# A minibinder for a Vagococcus MmcQ/YjbR family protein

A tryptophan sits in a loop of the target, offering a broad aromatic face to a binding partner. The rest of the site includes several strands and a second loop carrying histidine, leucine, asparagine and two lysines. The target is an MmcQ/YjbR family DNA-binding protein from Vagococcus, possibly one domain of it.

Target sequence: MQVLINYGQSLPYAKVYHREDWDVYYFDIFGKMFGLLSPLASQDTTLSLKNTPEQNEEWRELYPDDIIPGFHLNKKHWNTIAIANETITEELLCQLIKISYSLVCQNLKKEQKQLIAKVTEDE

Starting binder, 84 residues: QLSEEEKEELRRQIRRMIRELKRMLREIRKNGKDEDPEAMDELVYEAIETLAELIGEPIPPYAVYGMDADELEELIEFLEEELQ

Predicted structure:
């Protein structure tokens, strides 16, 4: 779980913080959600992420016991992933976090996209 | 616990908010910008909080503030689906 939080925080301009009002870790890019990590230290721990409708469906077909349509989220654009059983590796989860971040970034204002592109190019 | 009358009143409130959100979405798509972002943000939060009261579970918002047209459309679809 801490690996996922650390990875999300490593993305340009991303912030990951606990929201007490909803008891989740909120993955934030310029005020927009790109991930939700639900409560800690339980077998029901989930990670909700954005992907394309087609990719979300493919992931649910590959992991039908672990990936469901977004819980309390748009079911075409979000999946909810059970992470406590470790069936889905942290490496794969980080890849999915990056995809969600990238998709949400596509909807940012032009100035915000330019800030992100500048940091990425300076590497 | 909510009575069935209380639940139906909340559903009516959410349907009214969905209609207004759809109106805002049409204006954003027509004009290319949100004419009253603060009013939209307030309505979005009100809709999510009303739905959370109806279902008895907290629902984090899709955005803290400043939804764009695609995000607003996603939220409207979610609200409609939860009322079915």
């Amino acid at each position: 779980m801490q690996v996922l939080i650390n990875y999300g925080q490593s993305l340009p301009y991303a912030k990951v913080y606990h929201r007490e009002d909803w008891d989740v870790y909120y993955f934030d890019i310029f005020g927009k959600m790109f991930g939700l990590l639900s409560p800690l230290a339980s077998q029901d721990t989930t990670l909700s992420l954005k992907n394309t409708p087609e990719q979300n469906e493919e992931w649910r077909e590959l992991y039908p016991d672990d990936i469901i349509p977004g819980f309390h989220l748009n079911k075409k654009h979000w999946n909810t992933i059970a992470i406590a059983n470790e069936t889905i590796t942290e490496e794969l989860l980080c890849q999915l976090i990056k995809i969600s971040y990238s998709l949400v970034c596509q909807n940012l204002k032009k100035e915000q996209k330019q800030l992100i592109a500048k940091v990425t190019e300076d590497e | 616990q909510l009575s069935e009358e209380e639940k139906e009143e909340l559903r009516r409130q959410i349907r009214r908010m969905i209609r207004e959100l759809k109106r805002m979405l049409r204006e954003i798509r027509k004009n290319g910008k949100d004419e009253d972002p603060e009013a939209m943000d307030e309505l979005v939060y009100e809709a999510i909080e009303t739905l959370a009261e109806l279902i008895g579970e907290p629902i984090p918002p899709y955005a803290v503030y400043g939804m764009d047209a695609d995000e607003l459309e996603e939220l409207i679809e979610f609200l409609e689906e939860e009322l079915q």

All structures here are predicted, and every outcome comes from scoring those models rather than from measurement. Each step mutates the best design so far, called the reference. The binder starts with a long loop lying against that tryptophan, the target's Trp22, and its third helix beside the target's His72 to His77.

## Where the loop and third helix meet the target

Step 1 changes proline 61 to glycine and phenylalanine 78 to tyrosine. The proline rests on the target's Trp22 and makes a backbone hydrogen bond to its Tyr26, while the phenylalanine lies against its His72 and Leu73. The variant ranks higher and becomes the reference. Tyr78 keeps both ring contacts, but Gly61 only grazes the target. The binder's Ala63 now meets Trp22, and its Tyr62 and Val64 lose backbone hydrogen bonds. Glycine may let the loop resettle, though neither mutation can be credited alone.

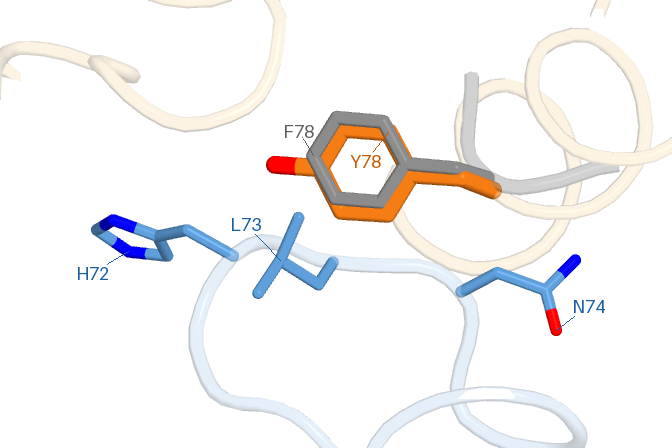
Phenylalanine 78 to tyrosine, with the old side chain gray, the new one orange and the target's His72, Leu73 and Asn74 blue. In every panel, a dashed line is a polar contact in that particular model; the text follows the consensus of the predictions, so the two can differ.

Step 2 shortens glutamate 74 to aspartate in the third helix. The glutamate forms a salt bridge with the target's Lys50 and touches its Asn74 and His77. This mutation is expected to help, and it is kept. The aspartate gives up Lys50 and His77, holds on to Asn74 and hydrogen-bonds to the target's Trp78. The binder's Pro60 also gains a backbone hydrogen bond to Tyr26. A shorter acid probably suits the spacing here.

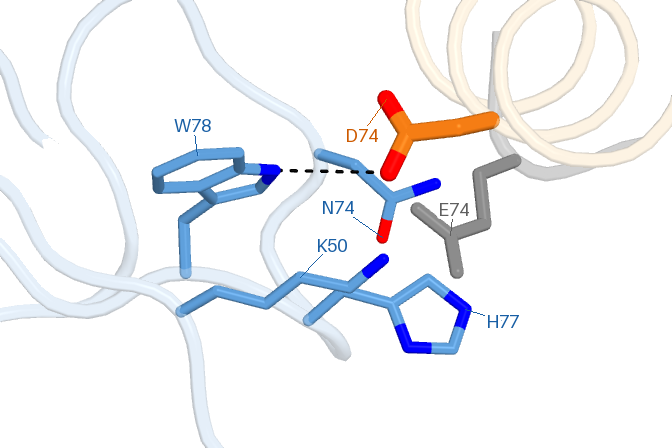
Glutamate 74 to aspartate, with the target's Lys50, Asn74, His77 and Trp78.

Step 3 pairs glutamate 77 to alanine with glutamate 81 to valine. The first glutamate bonds to the target's Asn74 and Lys76, and the second leans on its Lys75. The result is far inferior by the score, and the model cannot place it reliably. Two small nonpolar side chains are probably poor partners for this polar, positively charged loop.

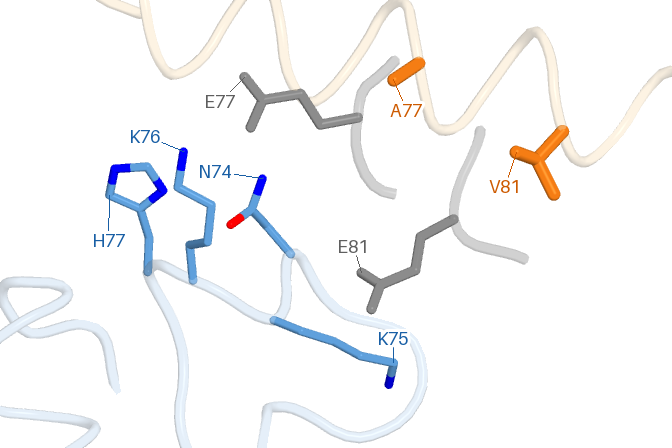
Glutamate 77 to alanine and glutamate 81 to valine, with the target's Asn74, Lys75, Lys76 and His77.

## Along the binder's loop

Step 4 changes glutamate 57 to arginine and glycine 61 to asparagine. The glutamate hydrogen-bonds to the target's His72, and the glycine brushes its Tyr26, Met33, Leu36 and Leu73. The pair is expected to hurt badly. No trustworthy arrangement of the complex emerges, so either the charge reversal or a polar side chain among hydrophobic neighbours could be responsible.

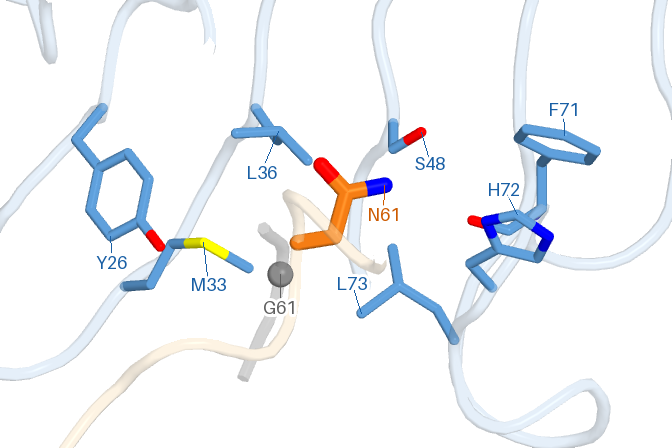
Glycine 61 to asparagine, overlaid on the reference pose near the target's Tyr26, Met33, Leu36 and Leu73.

Step 5 takes alanine 63 to asparagine. The alanine sits against the target's Trp22, and its backbone bonds to the target's Arg19. This variant ranks lower. Asn63 loses both contacts and bonds instead to the backbone of the target's Gly31, while the binder's Pro58 and Pro60 each lose a contact. A methyl group seems to fit beside the tryptophan better than a larger amide.

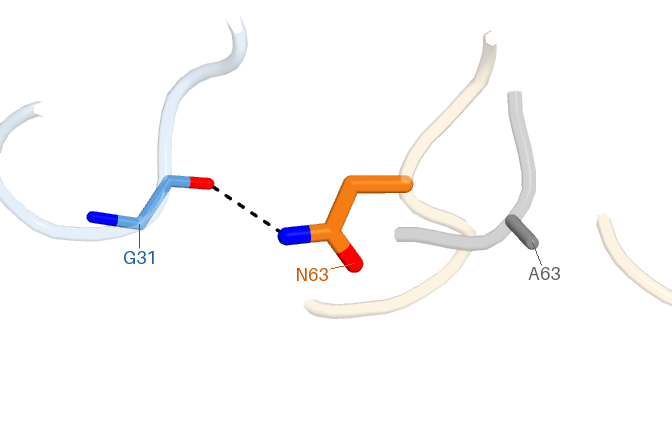
Alanine 63 to asparagine near the target's Gly31, with the old binder overlaid on the new pose.

Step 6 changes tyrosine 62 to glycine. The tyrosine presses on the target's Leu73 and hydrogen-bonds to the backbone of its Asn74. The design is expected to be a much weaker binder. Gly62 makes no lasting contact, and although the binder's Gly66 gains a bond to Lys32, other contacts with the target's His72 and Lys32 disappear. The tyrosine probably anchors the surrounding loop.

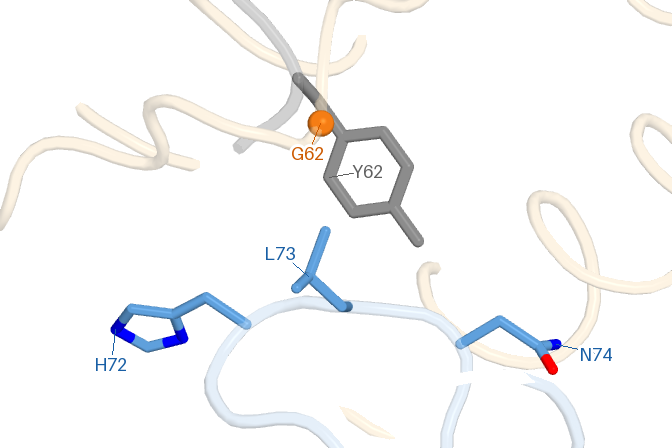
Tyrosine 62 to glycine, with the target's His72, Leu73 and Asn74.

Step 7 combines alanine 63 to glutamine with glutamate 71 to arginine. The alanine contacts the target's Trp22 and Arg19, and the glutamate forms a salt bridge with its Lys32. The combination ranks far lower. Gln63 now only skims the target's His72 and Leu73, and Arg71 its Met33. Extra bulk at 63 and a positive charge facing a lysine may both contribute.

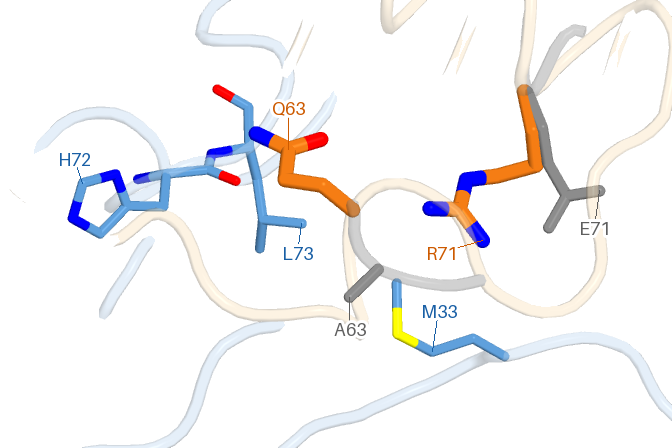
Alanine 63 to glutamine and glutamate 71 to arginine near the target's Met33, His72 and Leu73, with the old binder overlaid on the new pose.

## The face of the third helix

Step 8 changes aspartate 74 to methionine and tyrosine 78 to asparagine. The aspartate bonds to the target's Asn74 and Trp78, and the tyrosine covers its His72 and Leu73. By the score, this design is far inferior, and its placement on the target is uncertain. Losing an acid and an aromatic ring together probably undermines the helix's grip, but their shares cannot be separated.

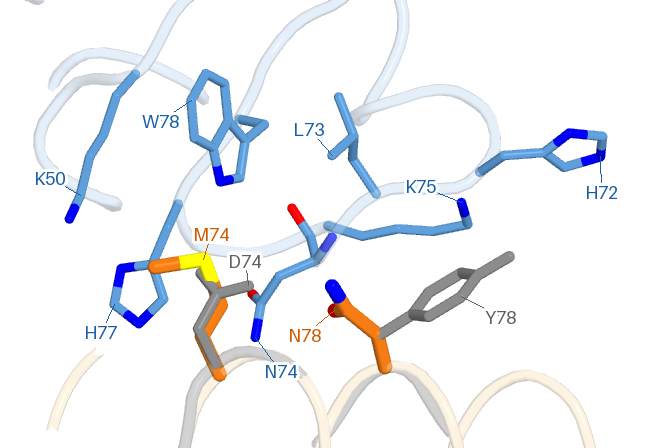
Aspartate 74 to methionine and tyrosine 78 to asparagine, overlaid on the reference pose near the target's His72, Leu73, Asn74 and Trp78.

Step 9 changes glutamate 71 to glutamine and glutamate 81 to glutamine. The acids meet the target's Lys32 and Lys75, respectively. The variant is expected to be a stronger binder and takes over as the reference. Gln71 trades the salt bridge for a hydrogen bond and packing with Lys32. Gln81 still touches Lys75 and adds hydrogen bonds to its backbone and to Asn74. The binder's Asp70 and Tyr78 gain contacts too. Amides both donate and accept hydrogen bonds, which may explain the pair's advantage.

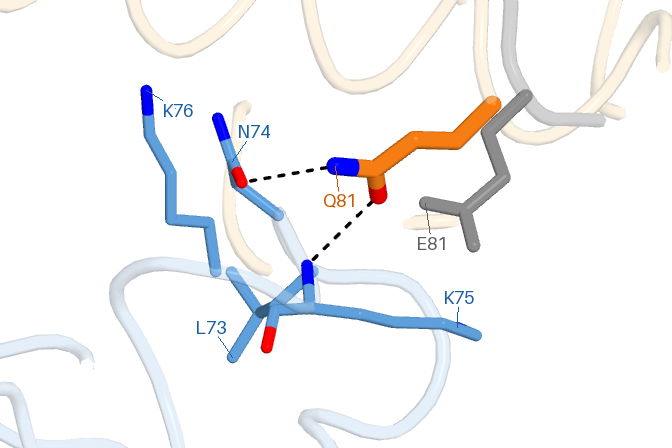
Glutamate 81 to glutamine, with the target's Leu73, Asn74, Lys75 and Lys76.

## The rim and beyond

Step 10 changes aspartate 41 to glutamate and isoleucine 55 to leucine, both in the second helix. Only the isoleucine touches the target, at His72. The pair is expected to hurt. Leu55 keeps that contact and Glu41 makes none, so the contacts do not explain the drop.

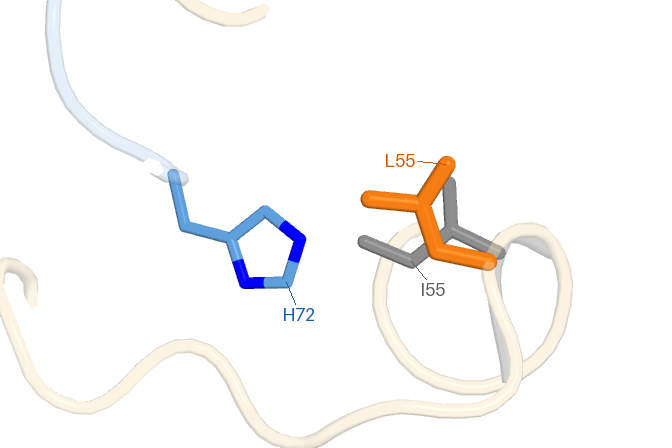
Isoleucine 55 to leucine, with the target's His72.

Step 11 changes glutamine 1 to histidine and leucine 75 to phenylalanine, neither of which holds a contact with the target. The ranking is essentially unchanged, and the reference stays. The new side chains make no steady contacts either, though the binder's Pro60 picks up the target's Val24.

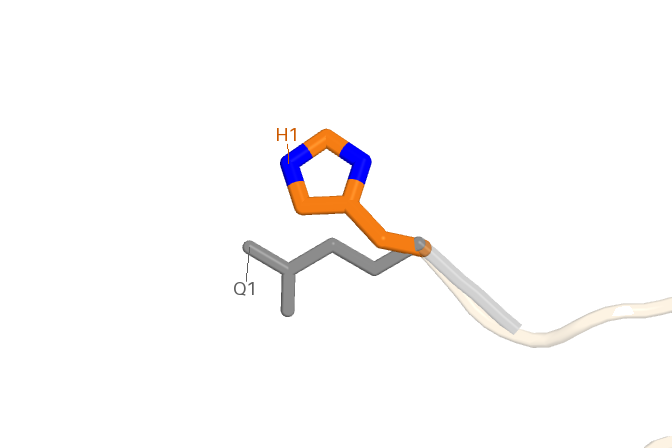
Glutamine 1 to histidine, with no target residue close enough to draw.

## Around the target's Leu73

Step 12 changes tyrosine 62 to arginine, replacing the side chain that meets the target's Leu73 and Asn74 backbone. The variant ranks far lower. Arginine still reaches Leu73 but misses the backbone hydrogen bond. The binder's Asp74 switches a hydrogen bond from the target's Trp78 to its Asn74, and contacts with its Trp22 and Tyr26 are lost. Length alone apparently cannot replace the ring and hydroxyl.

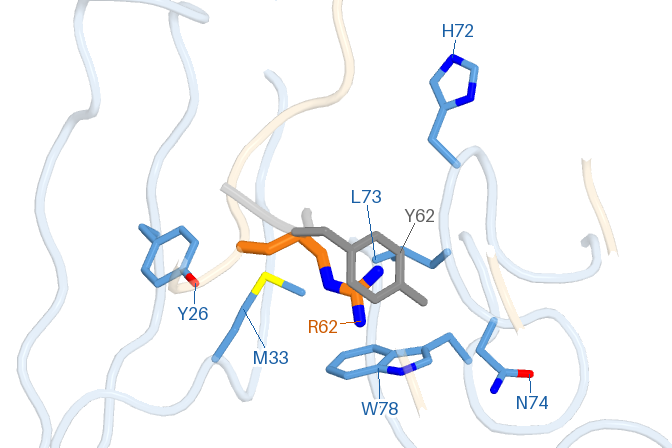
Tyrosine 62 to arginine, with the target's Tyr26, Met33, His72, Leu73, Asn74 and Trp78.

Step 13 takes tyrosine 78 to arginine. The tyrosine now spans the target's His72, Leu73 and Asn74. This mutation is expected to hurt severely, and the model finds no dependable binding position. Since phenylalanine also packs here, an aromatic face is probably what this patch needs.

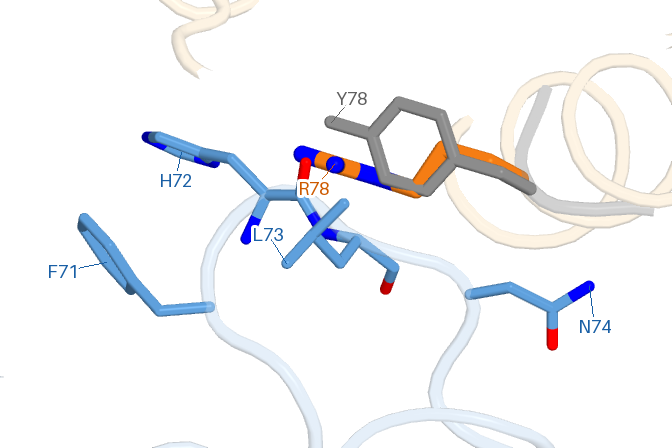
Tyrosine 78 to arginine, overlaid on the reference pose near the target's Phe71, His72, Leu73 and Asn74.

Step 14 changes tyrosine 62 to aspartate, again removing the ring from the target's Leu73 and the hydrogen bond from its Asn74. A much weaker binder is expected, with no convincing docked structure. Glycine, arginine and aspartate all fare badly here, suggesting that the common cause is the missing tyrosine.

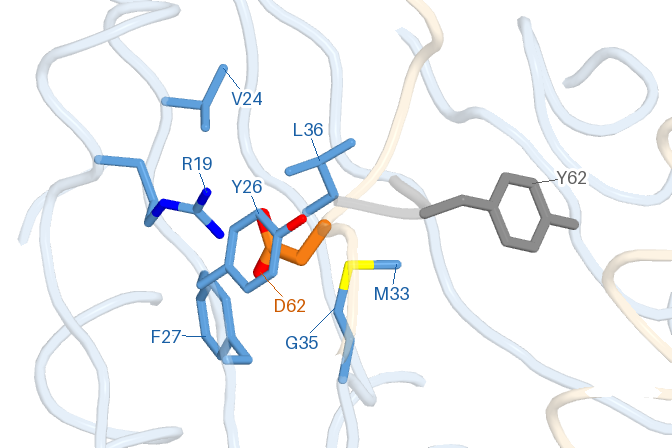
Tyrosine 62 to aspartate, overlaid on the reference pose near the target's Arg19, Tyr26, Met33 and Leu36.

## The helical scaffold

Step 15 combines aspartate 41 to glutamate with glutamate 73 to leucine. Neither binder residue steadily touches the target. The design is inferior by the score. The replacements make no contacts either, leaving the cause unclear.

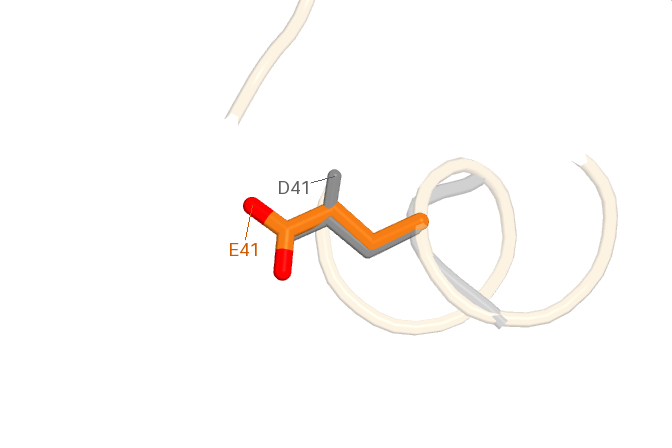
Aspartate 41 to glutamate, with no target residue close enough to draw.

Step 16 changes methionine 17 to leucine and isoleucine 55 to leucine. The methionine has no target partner, while the isoleucine rests on the target's His72. The variant ranks about level with the reference and is not kept. Leu17 makes no contact, and Leu55 only grazes His72. This hints that Glu41, shared by steps 10 and 15, causes their declines, although it is never tested alone.

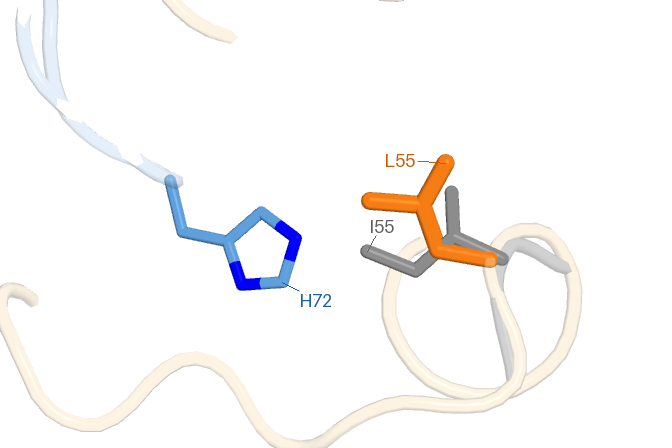
Isoleucine 55 to leucine, beside the target's His72.

## The whole interface

The best design comes from step 9 and carries Gly61, Gln71, Asp74, Tyr78 and Gln81. It ranks far higher than the start, and its interface is predicted with confidence.

Final sequence: QLSEEEKEELRRQIRRMIRELKRMLREIRKNGKDEDPEAMDELVYEAIETLAELIGEPIPGYAVYGMDADQLEDLIEYLEQELQ

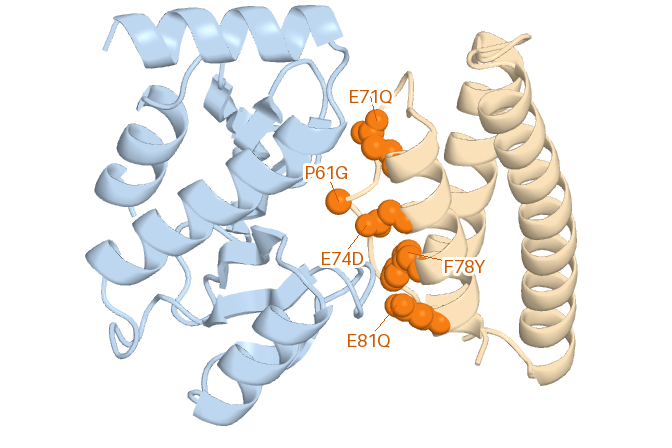
The final complex, with the target pale blue, the binder pale orange and the side chains that differ from the start as orange spheres.

The predictions favor two aromatic anchors around the target's Leu73: tyrosine at binder position 62, which also bonds to the Asn74 backbone, and a ring at 78 that also covers His72. They favor a compact loop against the target's Trp22 and Tyr26, with Pro58, Pro60, Ala63 and Val64 doing the packing and glycine at 61.

Along the third helix, the models prefer polar partners: aspartate at 74 for the target's Asn74 and Trp78, and glutamines at 71 and 81, tested only together, for its Lys32, Asn74 and Lys75. The binder's Asp68, Glu77 and Glu82 supply salt bridges to the target's lysines, and its Glu57 bonds to His72.

The predictions argue against replacing either anchor with a small or charged residue, and against larger polar side chains at 63. With less certainty, since these mutations come in pairs, they also discourage arginine at 57 or 71 and nonpolar residues at 74, 77 and 81.